A phenylalanine on a helix lies at the heart of the binding site on this target, an acyl carrier protein from Actinomycetes. Hydrophobic helix and loop residues surround it, with charged ones nearby.

Target sequence: MRTTSKSAMDGVIDFLRQRSPAVDGTDWSQDLIDMRILDSLAFVEFMFLLEELSGAQIDPQMIDVENFRTLERIDRAFFGGKGT

Starting nanobody: QVQLQESGGGLVQAGGSLRLSCAASGTIFNYNIMGWYRQAPGKERELVASIVIIGITDYADSVKGRFTISRDNAKNTVYLQMNSLKPEDTAVYYCAVEQFSRERPGERTVYWGQGTQVTVSS

In silico complex, binder last:
Amino acid sequence: MRTTSKSAMDGVIDFLRQRSPAVDGTDWSQDLIDMRILDSLAFVEFMFLLEELSGAQIDPQMIDVENFRTLERIDRAFFGGKGT
Amino acid sequence: QVQLQESGGGLVQAGGSLRLSCAASGTIFNYNIMGWYRQAPGKERELVASIVIIGITDYADSVKGRFTISRDNAKNTVYLQMNSLKPEDTAVYYCAVEQFSRERPGERTVYWGQGTQVTVSS
Repeated sequence: MRTTSKSAMDGVIDFLRQRSPAVDGTDWSQDLIDMRILDSLAFVEFMFLLEELSGAQIDPQMIDVENFRTLERIDRAFFGGKGT
Repeated sequence: QVQLQESGGGLVQAGGSLRLSCAASGTIFNYNIMGWYRQAPGKERELVASIVIIGITDYADSVKGRFTISRDNAKNTVYLQMNSLKPEDTAVYYCAVEQFSRERPGERTVYWGQGTQVTVSS
């Protein structure tokens, strides 16, 4: 394995915090959809980020609003829960 | 590779309603934005509303509360419900699908419909 690298969920949190300082990287239960952090273009950019961080194309079945609702759900859906 | 077929335009009196539909066919990626734009005579084309696959929407300020965008992902079809129409809503309405390249992040291809006329008389 390569040297220690930033976790995938650190990258997710950084992306979201760039758009809203109200995102609390330590509270993985915040409702990100209700916070309205992502407009249409930002959501597309976010999906490409998730592919980059996971190293795989997103399974179309995972494209469901509930998989994006919280950091915990994003971690489970796209990173197998290894970011907690 | 993407073809768009619009329907639902027409002439309506102020205060009336119209529903636009646009069916997309061809190679549609999940990483897309479907939307409606409009262009009135002598004006630039402007975004009216857009929607992504999970239902996040954007609206122009001038239509908020009156127009509702929705999509049927199984049919690759986008709808615009236009209520409380005003003469200033008169324009050609264009369906658009923006698709994004994995090979060149940030690069996108926009497909346009031929447009449907909406005319709102007083």

All structures and outcomes here come from computation, not from experiment. Numbering runs sequentially along each chain and follows no antibody scheme.

That phenylalanine is the target's Phe43, initially covered by Val52, Ile54 and Ile56 of the binder's CDR2 loop. Each step mutates the running best, beginning with this nanobody.

What happens on changing asparagine 30 to tyrosine in CDR1?

The design is predicted to bind better and becomes the running best. Asn30 rests on the target's Ile63, whereas the tyrosine also reaches Pro60, probably burying more nonpolar surface.

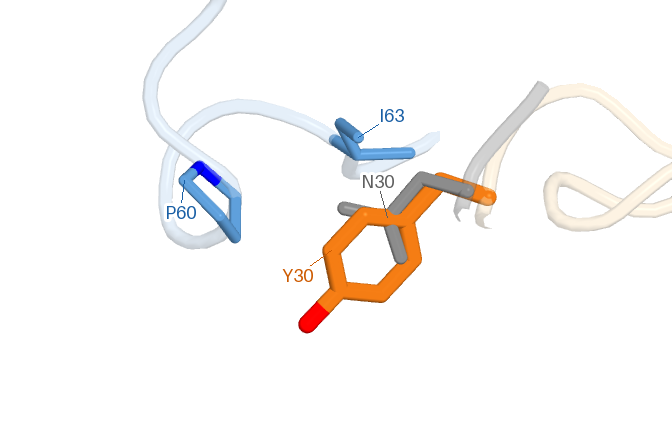
Asparagine 30 to tyrosine, with the old side chain gray, the new one orange and the target's Pro60 and Ile63 blue. Only one of the repeated predictions is pictured each time, with dashes for its possible hydrogen bonds; the text counts only contacts that most of the models share.

How does the neighbouring mutation, tyrosine 31 to methionine, fare?

It is predicted to bind better and is kept. Methionine still lies against the target's Met47, Phe48 and Glu51 but gives up the hydrogen bond to Glu51. The binder's Tyr30 now bonds to that glutamate and to the target's Ile58 backbone, perhaps because a flexible neighbour lets it settle.

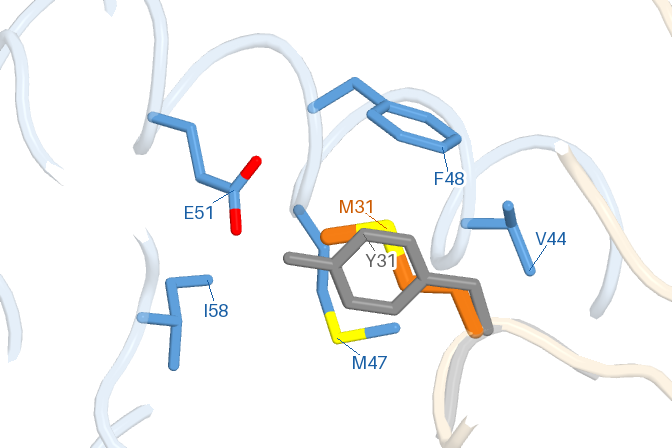
Tyrosine 31 to methionine, beside the target's Met47, Phe48 and Glu51.

What does isoleucine 56 to tyrosine do in CDR2?

Predicted binding is far worse, so isoleucine stays. The tyrosine hydrogen-bonds to the target's Arg36 and Leu38 backbone, but binder residues 30, 31 and 52 lose their respective packing on Pro60, Glu51 and Phe43. Accommodating the ring may disturb the rest of this interface.

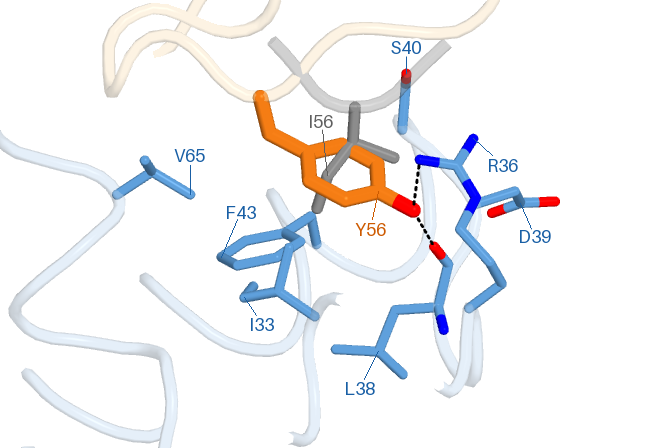
Isoleucine 56 to tyrosine, near the target's Arg36, Leu38 and Phe43.

And isoleucine 54 to valine, in the same loop?

This variant is predicted to bind worse and is dropped. Valine meets the same target residues, Phe43, Ile63, Asp64, Val65 and Phe68, but may fill the space less fully in this pose. The binder's Ile56 also leaves the target's Leu38.

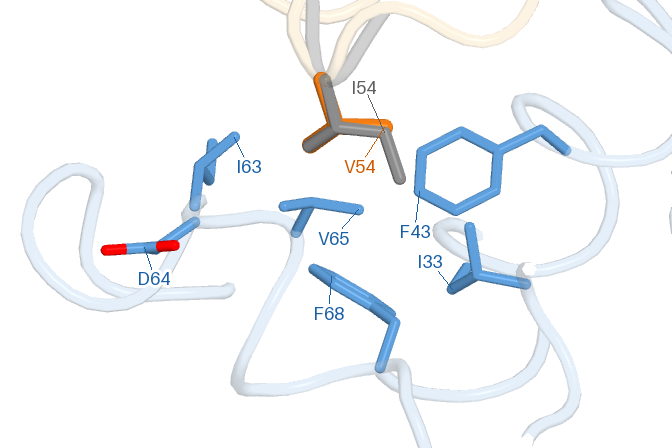
Isoleucine 54 to valine, among the target's Phe43, Ile63 and Phe68.

What comes of phenylalanine 29 to asparagine in CDR1?

Predicted binding is about the same, and the running best stands. Phe29 only grazes the target's Phe48 and asparagine makes no lasting contact, so little seems to be at stake.

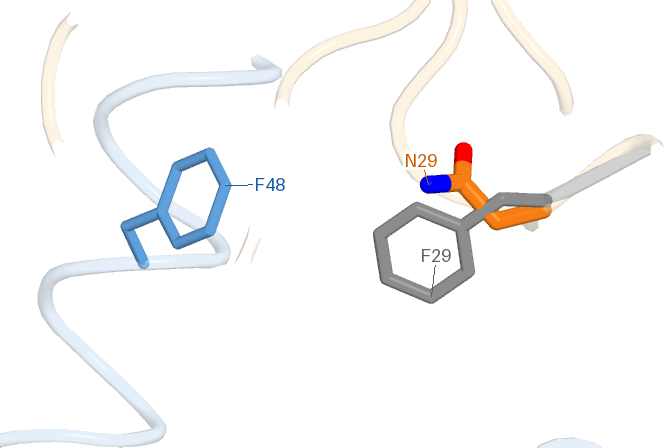
Phenylalanine 29 to asparagine, with the target's Phe48.

How does CDR2 respond to valine 52 to phenylalanine?

The design is predicted to bind far worse, so valine remains. The ring extends beyond the target's Ser40 and Phe43 to Val44 and Met47, while CDR1 loses contacts with the target's Glu51, Ile58 and Pro60. The bulk plausibly nudges that loop aside.

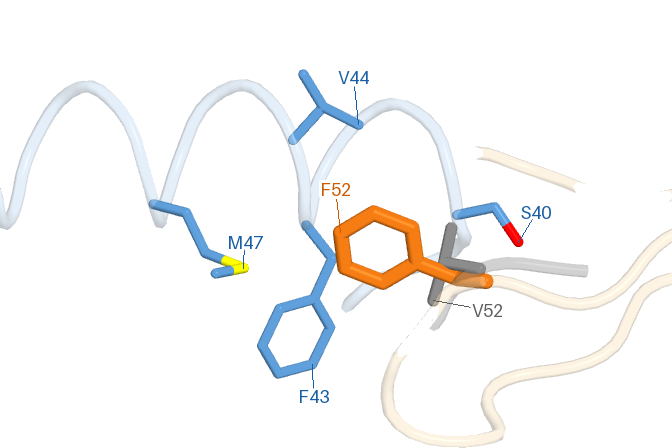
Valine 52 to phenylalanine, by the target's Ser40, Phe43, Val44 and Met47.

What about isoleucine 54 to glutamine?

Glutamine is predicted to bind worse and is set aside. Where isoleucine nestles among hydrophobic residues, it merely brushes the target's Val65, probably because a polar amide is costly to bury there.

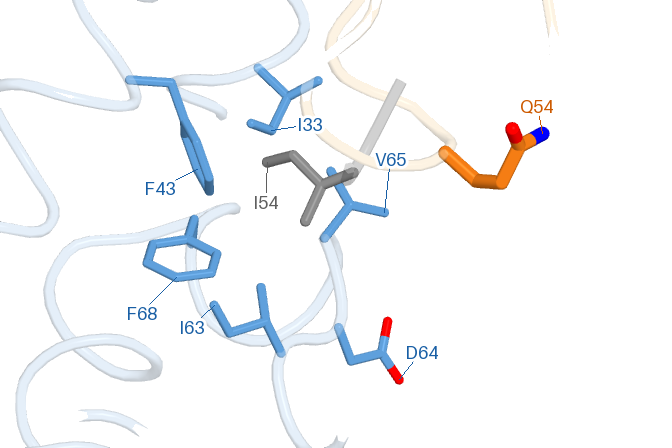
Isoleucine 54 to glutamine, near the target's Phe43, Val65 and Phe68.

What if one step combines asparagine 32 to valine, isoleucine 56 to glutamate, phenylalanine 100 to serine and arginine 102 to alanine?

This set, spanning all three CDRs, is predicted to bind far worse and is discarded. No reliable pose emerges, so only the old contacts offer clues. Phe100 covers the target's Leu41, Val44 and Phe48, Arg102 pairs with its Glu51, and a glutamate at 56 could repel its Asp39. No single mutation can be blamed.

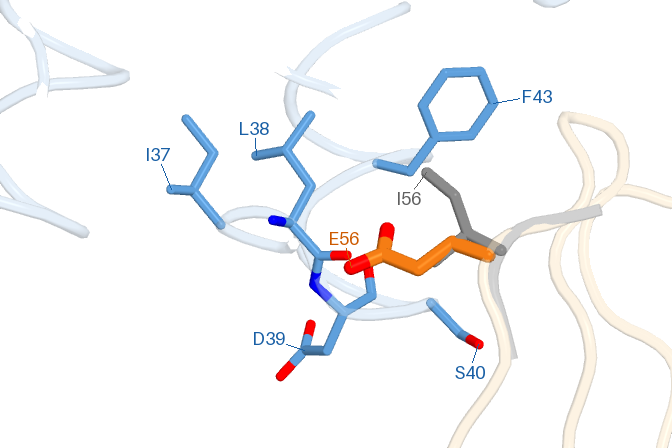
Isoleucine 56 to glutamate, with the variant laid onto the earlier pose near the target's Asp39 and Phe43.

Where does isoleucine 53 to phenylalanine, in CDR2, lead?

It leads to far worse predicted binding, and Ile53 stays. Either side chain touches the target's Ile63. The binder's Tyr30 loses its hydrogen bond to Glu51, but the contacts hardly explain so large a drop.

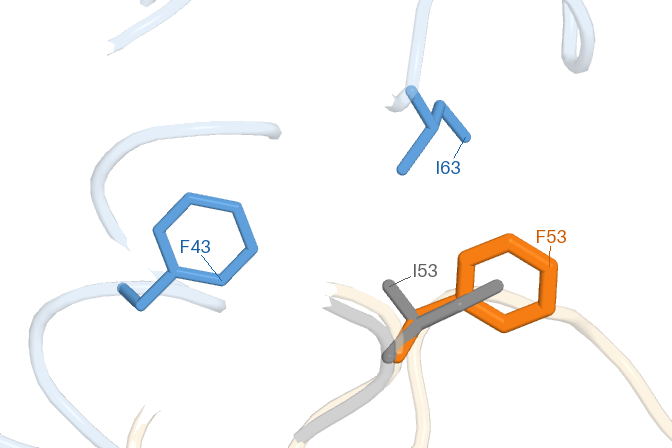
Isoleucine 53 to phenylalanine, beside the target's Phe43 and Ile63.

What is the effect of isoleucine 54 to phenylalanine?

The variant is predicted to bind far worse and is not kept. The ring gains the target's Met47 but leaves Asp64 and Val65, and the binder's Val52 and Ile56 both lose packing. It appears too bulky for this hollow.

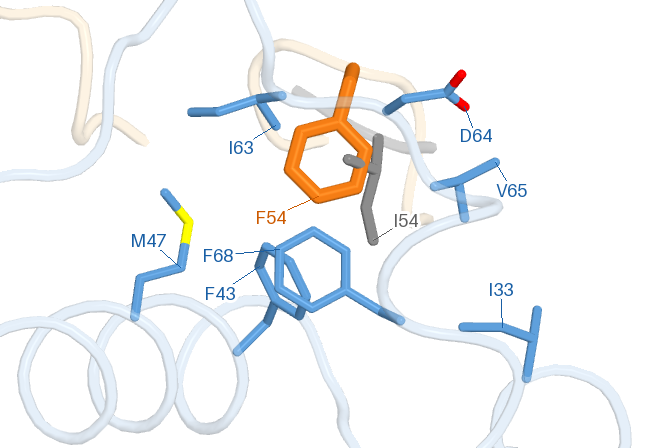
Isoleucine 54 to phenylalanine, among the target's Phe43, Met47 and Phe68.

What if one step combines phenylalanine 29 to asparagine, serine 50 to asparagine, isoleucine 54 to valine and isoleucine 56 to tyrosine?

The combination is predicted to bind better, and all four mutations carry forward. Val54 trades the target's Phe43 and Ile63 for Met47 and forms a backbone-to-backbone hydrogen bond with Val65. Tyr56 lies against the target's Ile33, Leu38, Phe43 and Val65 and bonds to the Leu38 backbone. Asn50 preserves the hydrogen bond to the target's Ser40, Asn29 has no steady partner, and the binder's Asp58 gains a salt bridge to Arg36.

Three of these mutations are neutral or harmful alone, and Asn50 is never tried alone. A small residue at 54 may make room for the ring at 56, but this step cannot assign credit.

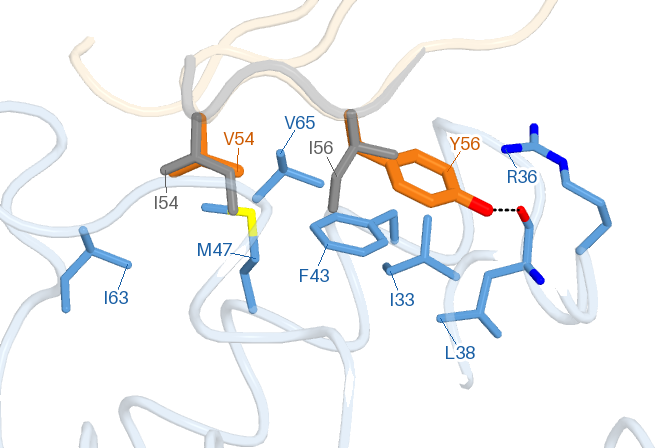
Isoleucine 54 to valine and isoleucine 56 to tyrosine, with the old binder laid onto the new pose by the target's Leu38, Phe43 and Val65.

How does valine 54 to isoleucine fare in this setting?

It is predicted to bind far worse, so valine stays. Isoleucine regains the target's Phe43 and Ile63 and keeps the Val65 bond, but the binder's Met31, Ile53 and Pro105 lose Val44, Pro60 and Phe48, respectively. The preference at 54 has reversed, possibly because Tyr56 leaves less room.

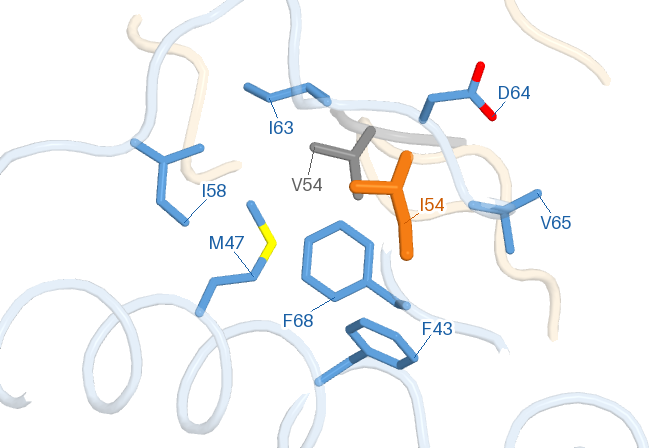
Valine 54 to isoleucine, near the target's Phe43, Ile63 and Val65.

What does tyrosine 30 to arginine do?

Predicted binding is essentially unchanged, and the running best keeps tyrosine. Arginine replaces a hydrogen bond to the target's Glu51 with a salt bridge and reaches Gln57 and the Ile58 backbone. The binder's Arg102 loses Gln57 and its Met31 loses Val44, which may cancel the gain.

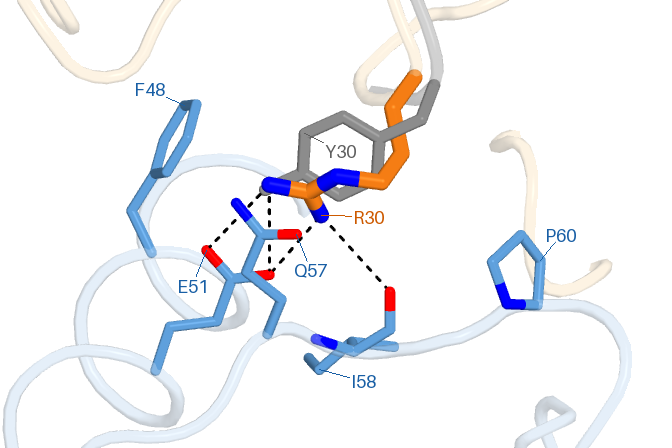
Tyrosine 30 to arginine, beside the target's Glu51, Gln57 and Ile58.

And tyrosine 56 to tryptophan?

With tryptophan the design is predicted to bind far worse, so Tyr56 remains. The larger ring keeps the bond to the target's Leu38 backbone but exchanges Val65 for Arg36. Binder contacts with the target's Val44, Pro60 and Asp64 also slip, suggesting a shifted fit.

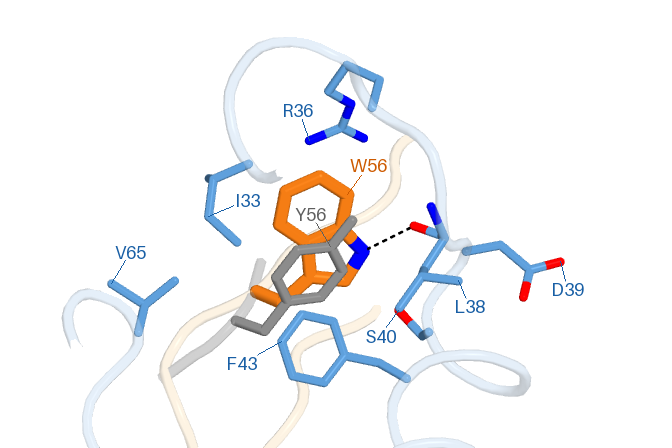
Tyrosine 56 to tryptophan, by the target's Arg36, Leu38 and Val65.

What follows from tyrosine 30 to asparagine?

Restoring the starting residue gives better predicted binding, and the mutation is kept. Tyr30 by now touches only the target's Glu51, whereas asparagine rests on Pro60. Both gains at this position coincide with reaching Pro60, which may matter more than the residue's identity.

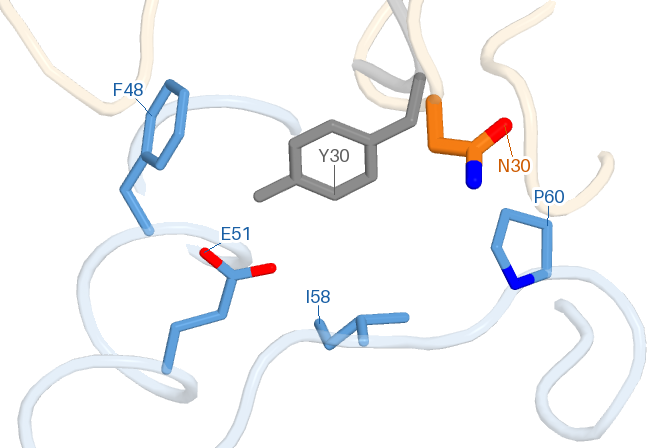
Tyrosine 30 to asparagine, near the target's Glu51 and Pro60.

What if CDR2 takes asparagine 50 to serine, valine 52 to threonine, valine 54 to isoleucine and tyrosine 56 to isoleucine together?

The result is predicted to bind far worse and is dropped. Positions 50 and 52 keep their partners, but the hydrogen bonds to the target's Val65 and Leu38 backbones disappear, and the binder's Asp58 approaches the like-charged Asp39. Ile54 is already costly alone beside Tyr56, though the other mutations may contribute.

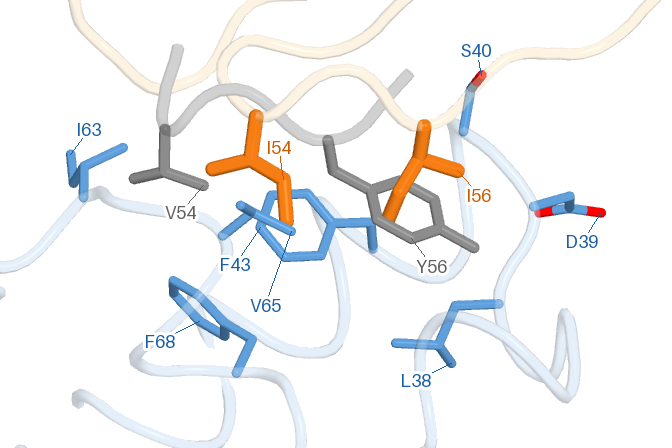
Valine 54 to isoleucine and tyrosine 56 to isoleucine, with the target's Leu38, Asp39, Phe43 and Val65.

The best design overall differs from the start by Asn29, Met31, Asn50, Val54 and Tyr56. It is predicted to bind far better than the starting nanobody, with a confidently modelled interface.

Final sequence: QVQLQESGGGLVQAGGSLRLSCAASGTINNMNIMGWYRQAPGKERELVANIVIVGYTDYADSVKGRFTISRDNAKNTVYLQMNSLKPEDTAVYYCAVEQFSRERPGERTVYWGQGTQVTVSS

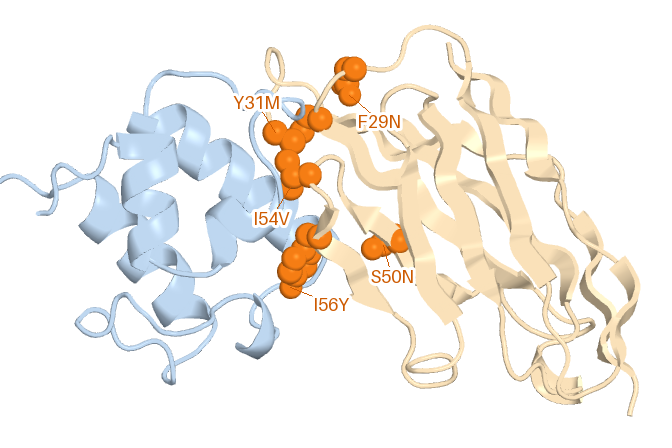
The final complex, with the target pale blue, the binder pale orange and side chains that differ from the start as orange spheres.

What, then, does this target want from a binder?

The predictions favor hydrophobic cover for the target's Val44 and Phe48, supplied by a flexible Met31 and an aromatic Phe100. Around its Phe43 they favor compact aliphatic residues at binder positions 52 to 54 and tyrosine at 56, with Val54 and Tyr56 together bonding to the target's backbone. Polar partners complete the interface: the binder's Asn50 for Ser40, Asp58 for Arg36 and Arg102 for Glu51. Binder position 30 seems best served by a side chain that reaches Pro60.

They disfavor phenylalanine at 52, 53 or 54, glutamine at 54 and tryptophan at 56. Extra local contacts often come with losses elsewhere, so positions 54 and 56 are best chosen together and judged across the whole interface.